Biochemist: The target is a monooxygenase from Rubrobacter, or possibly one domain of it. Its sequence is: MHVQIITFGLAGLSDEEYRSNCEAIAPAFTQLPGLIGKTWLANAETNTYGGVYLWRDRRAMENYEASDIYRGMLANPHLVGVNARSFSVIEAATSVTSNLDGPDRYEPETRLQYAPGGAVFLP

The starting design is an 86-residue minibinder: SKEEINERLDEQLFDAKNAKNPNSKLAALFFMIDFLEFRLKDKEIRRRFIRILMRILEKSPDMPKKGRKFLRKQMEKILKEDEKSQ

Predicted starting complex, target first:
Amino acid sequence: MHVQIITFGLAGLSDEEYRSNCEAIAPAFTQLPGLIGKTWLANAETNTYGGVYLWRDRRAMENYEASDIYRGMLANPHLVGVNARSFSVIEAATSVTSNLDGPDRYEPETRLQYAPGGAVFLP
Amino acid sequence: SKEEINERLDEQLFDAKNAKNPNSKLAALFFMIDFLEFRLKDKEIRRRFIRILMRILEKSPDMPKKGRKFLRKQMEKILKEDEKSQ
């Protein structure tokens, strides 16, 4: 699996308008070949928006980057400072932390606690 | 070239007209409109295809409601901007 992180700021488009546009067009993204999932991102405090894309493999991501959809995003004057980064997934480590909020999340022993001053200890 | 652009758009238009899945039709229309707005410079070609896409949209009541409204608004905006003269 391959992860792509795309960020940008908004120009001439409000937080509310952008969020509404995302909701309107999200069904179209279900049709992207090899897209497993997309997390749509918003931070109005820093004017930073974007998405985290989970791709089946690197080739699916590269096909998206060559697409008119991607090129349209780069040409859109409402999306400024487009930044894209991608990563392979460290599968074994990711598997250990993939289901922390799952059905068996009850934990008799407590997690680490942070003392005043930032020291770490087990209860 | 203009010939290549028109051929490409005609192929995408055929796909949009024949898409049976509402999300596939939304995707086809959205991506064509996005290309016409941000990547195509020829206003005559843009206006011609936008008007065809509006007819397809009107004949597609099964598309996601918010998507239909958004696409209609975007197409109307593009036609308005092209009419402002440059």
């Amino acid at each position: 699996m391959h992860v792509q992180i795309i960020t940008f700021g908004l120009a001439g488009l409000s937080d509310e308008e952008y969020r509404s546009n995302c909701e309107a067009i999200a069904p179209a993204f279900t049709q992207l070949p090899g897209l497993i999932g997309k997390t749509w991102l918003a931070n109005a405090e820093t004017n930073t928006y974007g998405g985290v894309y989970l791709w089946r493999d690197r080739r699916a991501m590269e096909n998206y980057e060559a697409s008119d959809i991607y090129r349209g995003m780069l040409a859109n004057p409402h999306l400024v400072g487009v930044n894209a980064r991608s990563f392979s997934v460290i599968e074994a480590a990711t598997s250990v932390t993939s289901n922390l909020d799952g059905p068996d999340r009850y934990e008799p022993e407590t997690r680490l606690q942070y003392a005043p001053g930032g020291a770490v200890f087990l209860p | 070239s203009k010939e290549e652009i028109n051929e490409r758009l005609d192929e995408q238009l055929f796909d949009a007209k024949n898409a049976k899945n509402p999300n596939s039709k939304l995707a086809a229309l959205f991506f064509m409109i996005d290309f016409l707005e941000f990547r195509l410079k020829d206003k005559e070609i843009r206006r011609r295809f936008i008007r065809i896409l509006m007819r397809i949209l009107e004949k597609s009541p099964d598309m996601p409601k918010k998507g239909r409204k958004f696409l209609r608004k975007q197409m109307e905006k593009i036609l308005k901007e092209d009419e402002k003269s440059q």

Where does it sit on the target?

Structural biologist: On a mostly helical surface formed by target residues 20 to 32 and 68 to 78. The target offers nonpolar side chains there, including I25, A28, L32 and I69, alongside the charged E23, D68 and R71. The binder's second helix supplies most of the contacts, with help from its first and fourth. All the structures and binding outcomes we discuss are computed, and none is measured.

Biochemist: The first trial makes the replacements A27L and K66A in the binder. What happens?

Structural biologist: Predicted binding is essentially unchanged, so the starting design remains the current lead. In helix 2, leucine 27 keeps alanine's contacts with target A28 and Q31 and also reaches L32, while binder F30 picks up target I69. In helix 4, alanine 66 gives up the lysine's salt bridge to target E23. The gains and the loss may cancel.

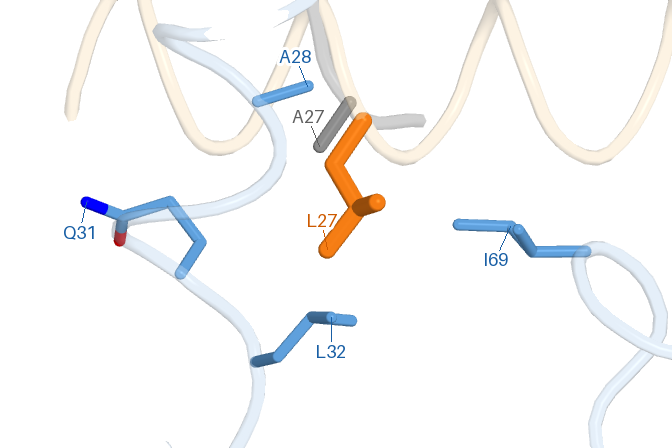
Binder A27L beside target A28, Q31, L32 and I69, with the old side chain in gray, the new one in orange and target residues in blue. Only one of the repeated predictions is pictured each time, with dashes for its possible hydrogen bonds; only those that persist from model to model count as bonds in the text.

Biochemist: What about A27L with F38Y?

Structural biologist: The predicted effect is neutral, and neither is kept. Leucine 27 adds target L32 and I69, although binder F31 loses its contact with that L32. Further along helix 2, tyrosine 38 lies against target A75, N76 and P77, as phenylalanine does, and adds a hydrogen bond to N76. Extra contacts evidently need not make a better design.

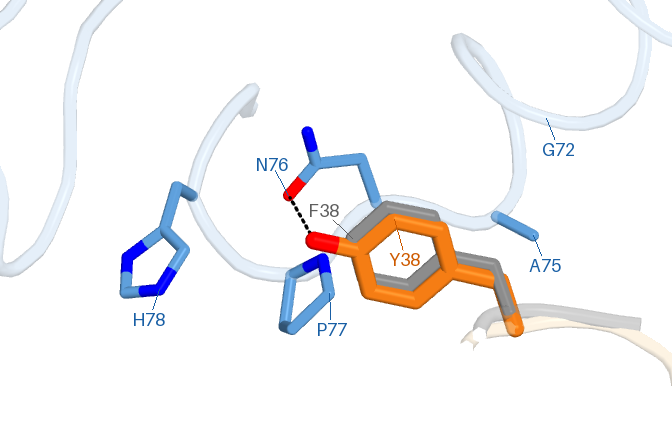
Binder F38Y with target G72, A75, N76, P77 and H78.

Biochemist: And R8L, F30A and P64I together?

Structural biologist: That variant is far less likely to bind, by the model. In the current lead, binder R8 forms a salt bridge with target D68, F30 rests on target I25, and the loop residue P64 meets target P27. The variant cannot be placed reliably, so its contacts are unknown. Removing both a charge pair and a large nonpolar ring is a plausible cause.

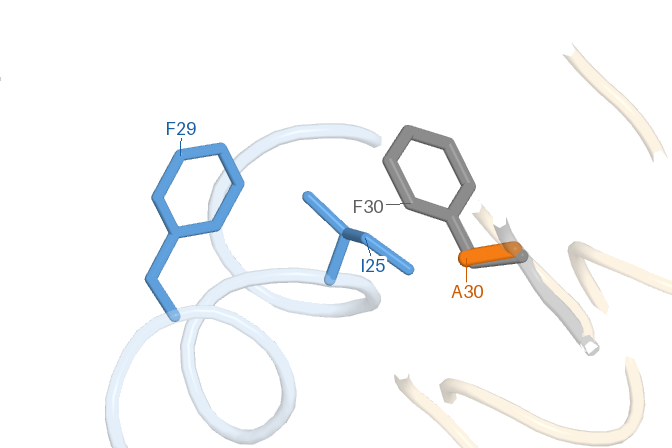
Binder F30A, overlaid on the earlier design's pose, near target I25 and F29.

Biochemist: How do A27S and P64K fare?

Structural biologist: They are predicted to impair binding severely, and no dependable arrangement emerges. Binder A27 normally sits against target A28 and Q31, and P64 against target P27. Polar side chains may suit these close contacts poorly, or losing proline may loosen the loop.

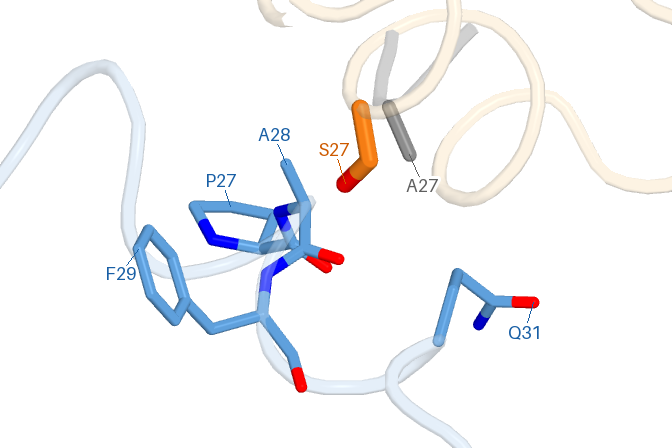
Binder A27S, superimposed on the earlier design's pose, with target P27, A28, F29 and Q31.

Biochemist: Next come F30Y and F35N, both in helix 2.

Structural biologist: This is a better predicted binder, and it becomes the current lead. Tyrosine 30 keeps a ring on target I25. Phenylalanine 35 only grazes target D68, whereas asparagine settles against it and hydrogen bonds to its backbone. Binder F31 also gains target A28 and F29, though binder R8 now lies near the like-charged target R71. A small polar group probably suits the surroundings of D68, but either replacement could be responsible.

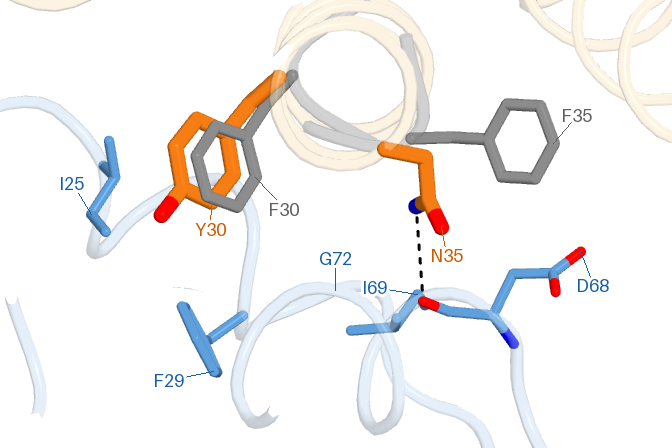
Binder F35N and F30Y with target I25, F29, D68, I69 and G72.

Biochemist: From there, what do L26G, Y30F and F70L do?

Structural biologist: The predicted effect is strongly negative. Binder L26 covers target P27 and A28, Y30 meets target I25, and F70 in helix 4 spans target N21, A24 and I25. The variant has no trustworthy placement. Position 30 merely reverts, so I suspect the other two, particularly as glycine both removes a side chain and tends to destabilize helices.

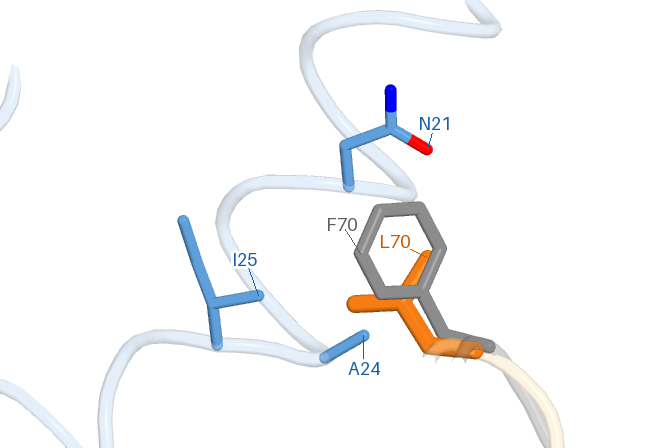
Binder F70L, laid over the earlier design's pose, beside target N21, A24 and I25.

Biochemist: Suppose F70L is paired with F38Y instead?

Structural biologist: That gives a poorer predicted binder, and the current lead stands. Leucine 70 retains target N21 and A24 but no longer reaches I25. Tyrosine 38 keeps the existing contacts, this time without a hydrogen bond. Elsewhere, binder L26 gains target I25 and binder F31 loses target A28. The smaller side chain at 70 seems the likelier cause, though it is not tried alone.

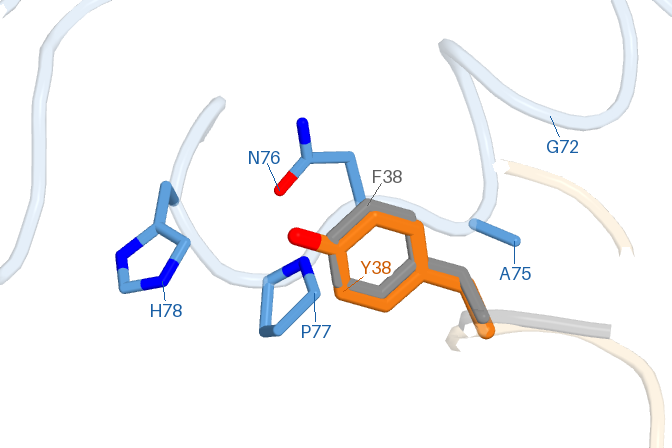
Binder F38Y alongside target G72, A75, N76, P77 and H78.

Biochemist: What comes of D34Q and G67S?

Structural biologist: They are predicted to improve binding, and both are carried forward. In helix 4, glycine 67 hardly meets target A24, while serine hydrogen bonds to its backbone. In helix 2, aspartate 34 skims target G72, M73 and N76, and glutamine skims only N76. Binder P64 loses target P27. The new bond, the removal of a charge or steadier helices could each contribute.

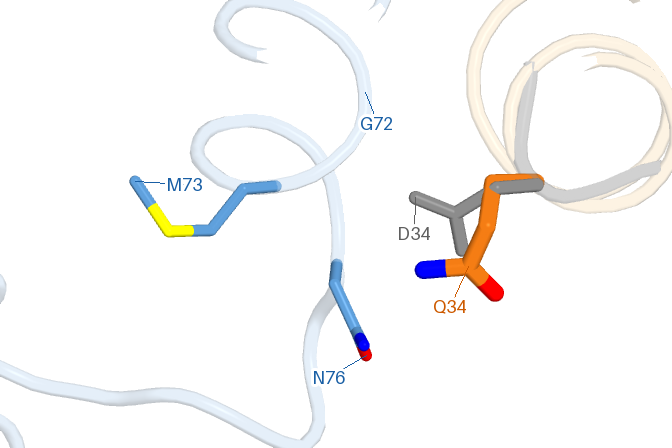
Binder D34Q near target G72, M73 and N76.

Biochemist: And the trial with Q12K, R39K and K66Y?

Structural biologist: By the model, it is much less likely to bind. Lysine 39 preserves the salt bridge to target D68 but loses arginine's packing against target R71 and A75, so charge alone may not suffice there. Tyrosine 66 forfeits the salt bridge to target E23 and only brushes A24. In helix 1, position 12 loses its faint contact with target D68, and binder F31 also comes away from target F29 and L32.

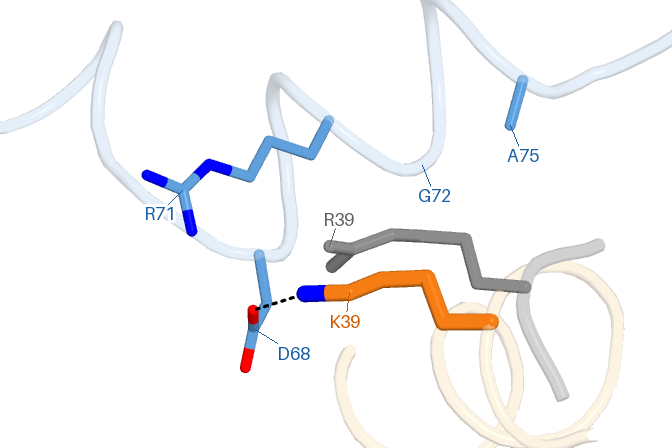
Binder R39K with target D68, R71, G72 and A75.

Biochemist: What about Q12M, F38Y and E58K?

Structural biologist: The predicted effect is positive, making this the current lead. Tyrosine 38 keeps the ring's contacts and hydrogen bonds to target N76, while binder L26 gains target I25. Methionine 12, like glutamine, only grazes target D68, and position 58 in helix 3 has no stable target contact before or after. The same hydrogen bond appears in the second trial without a net benefit, so the contacts do not fully explain this result.

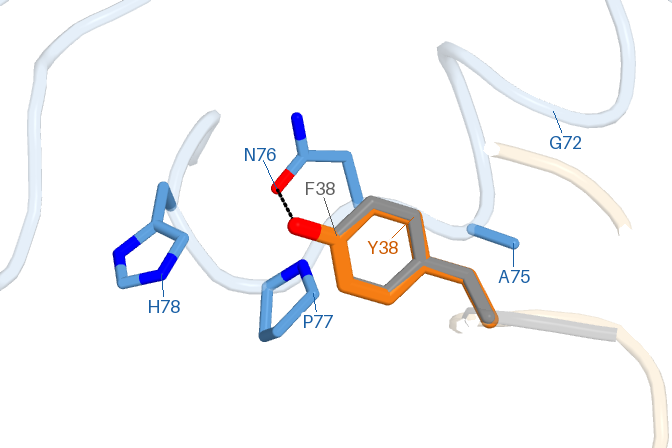
Binder F38Y shown with target G72, A75, N76, P77 and H78.

Biochemist: How does that design respond to Y30H and R39N?

Structural biologist: It becomes a far poorer predicted binder. Histidine 30 still meets target I25, but asparagine 39 loses the salt bridge to target D68 and scarcely reaches R71. Binder N35 also loses its backbone hydrogen bond, and F31 loses target A28 and F29. A short, neutral side chain probably cannot do arginine's job, though histidine may share the blame.

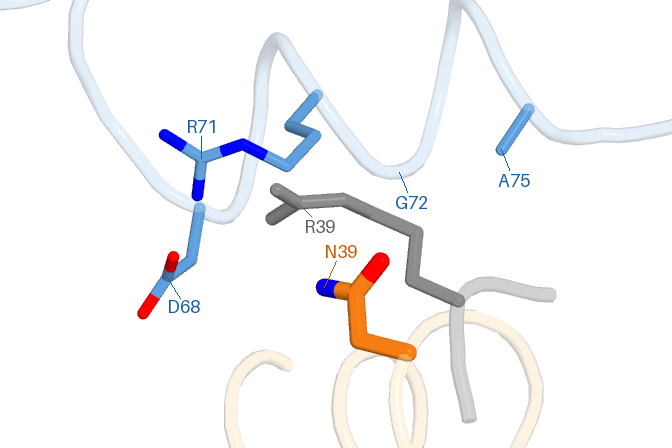
Binder R39N beside target D68, R71, G72 and A75.

Biochemist: And to Y30N with Q34R?

Structural biologist: The pair is predicted to impair binding greatly. Asparagine 30 still touches target I25, while arginine 34 loses glutamine's light contact with target N76. Their neighbors suffer too: binder L26, F31 and N35 stop packing against target I25, L32 and D68, respectively. Perhaps a large ring at 30 supports the surrounding interface.

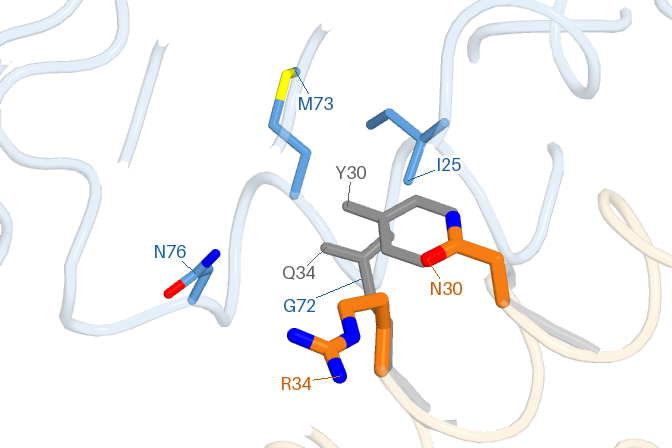
Binder Y30N and Q34R with target I25, G72, M73 and N76.

Biochemist: What happens with S24N, L26N and F31D?

Structural biologist: The design is far less likely to bind, by the model, which finds no convincing complex. In the current lead, binder S24 touches target Q31, L26 covers target I25, P27 and A28, and F31 lies among target A28, F29, L32 and I69. Burying an amide and a carboxylate on that nonpolar patch would probably cost them their water without supplying new partners.

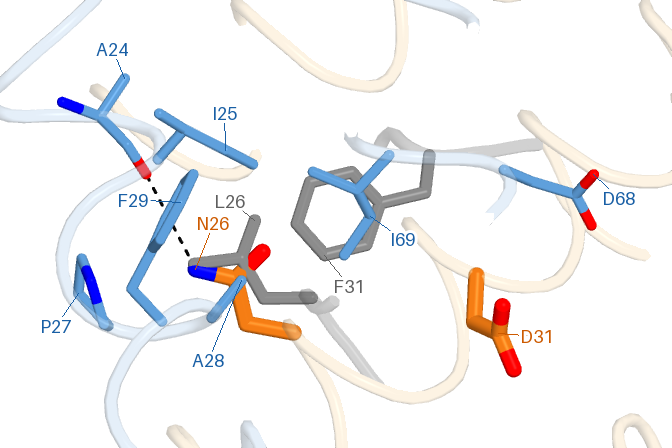
Binder L26N and F31D with target residues including I25, P27, A28, F29 and I69.

Biochemist: And with L26R, F31L and K66G?

Structural biologist: The predicted effect is heavily negative, and the new contacts cannot be assigned. Arginine 26 would bring a charge to the target's nonpolar I25, P27 and A28, and glycine 66 cannot keep the salt bridge to target E23. Leucine 31 is smaller than phenylalanine but still nonpolar, and its share is unclear.

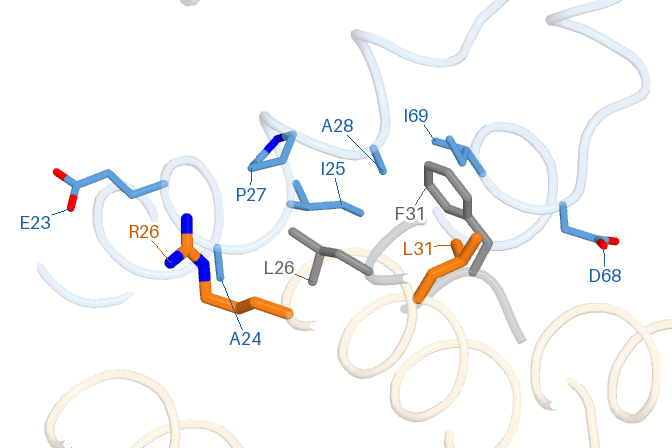
Binder F31L and L26R with target residues including I25, P27, A28 and I69.

Biochemist: What do Y38E and F70H give?

Structural biologist: A much poorer predicted binder, with no reliable position on the target. Binder Y38 normally lies over target A75, N76 and P77, and F70 over target N21, A24 and I25. Charged glutamate and the smaller, more polar histidine probably cover these two patches less well.

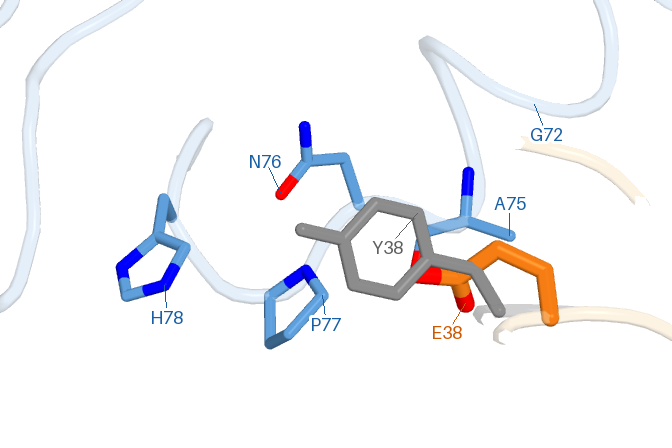
Binder Y38E near target G72, A75, N76, P77 and H78.

Biochemist: How about S24A, A27L and F31T?

Structural biologist: This design is more likely to bind, by the model, and all three replacements are kept. Binder alanine 24 retains serine's contact with target Q31, and leucine 27 extends to target L32. Threonine 31 gives up target A28, F29 and L32, keeps I69 and adds D68. Binder N21 gains a hydrogen bond to target Q31, and Y30 reaches target I69. Binder R8 is no longer close to target R71, though N35 packs less against target D68. Since A27L brings no net gain in the trials that retain F31, a larger residue at 27 may work best beside a smaller one at 31, but that is an inference.

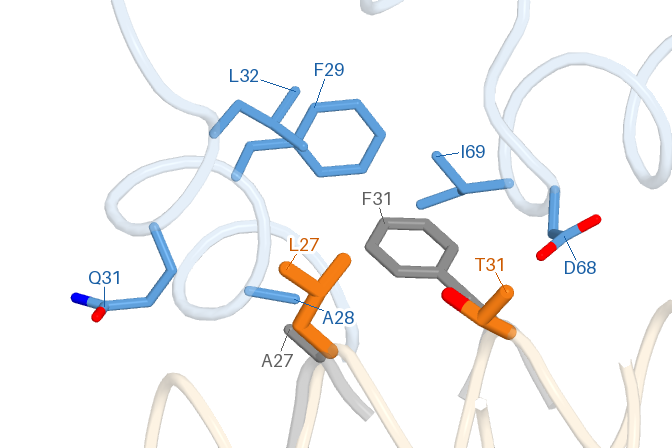
Binder F31T and A27L with target A28, F29, Q31, L32, D68 and I69.

Biochemist: Which design is best overall?

Structural biologist: That one, a far better predicted binder than the starting design. It carries Q12M, S24A, A27L, F30Y, F31T, D34Q, F35N, F38Y, E58K and G67S, and its sequence is: SKEEINERLDEMLFDAKNAKNPNAKLLALYTMIQNLEYRLKDKEIRRRFIRILMRILKKSPDMPKKSRKFLRKQMEKILKEDEKSQ

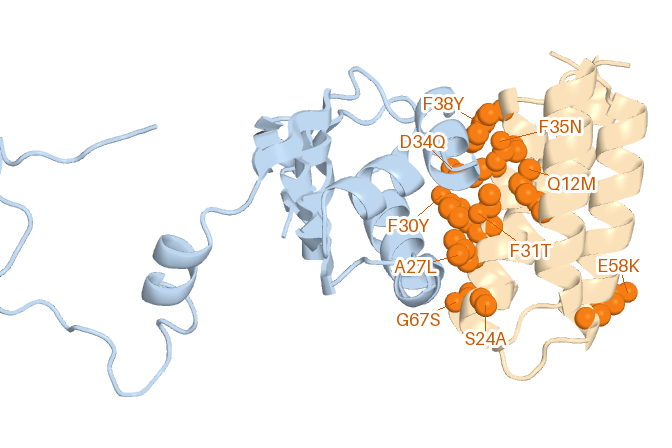
The whole final complex, with the target in pale blue, the binder in pale orange and side chains that differ from the start as orange spheres.

Biochemist: So what does this target want from a binder?

Structural biologist: The predictions favor a helix that covers the target's nonpolar patch, with leucines at binder positions 26 and 27 over target P27, A28 and L32. They also favor large aromatic side chains at binder 30 against target I25 and I69, at 38 against target A75 to P77, and at 70 against target N21, A24 and I25. Binder position 31 need not be aromatic, since threonine serves alongside L27.

Around that core, they favor binder R8 and R39 paired with target D68, binder K66 paired with target E23, and small polar residues at binder 35 and 67 that hydrogen bond to the target's backbone. They argue against polar or charged residues at binder 26, acids at 31 or 38, smaller side chains at 30, 39 or 70, and giving up salt bridges without compensation. Every trial combines replacements, so these preferences are firmer as a pattern than at any single position.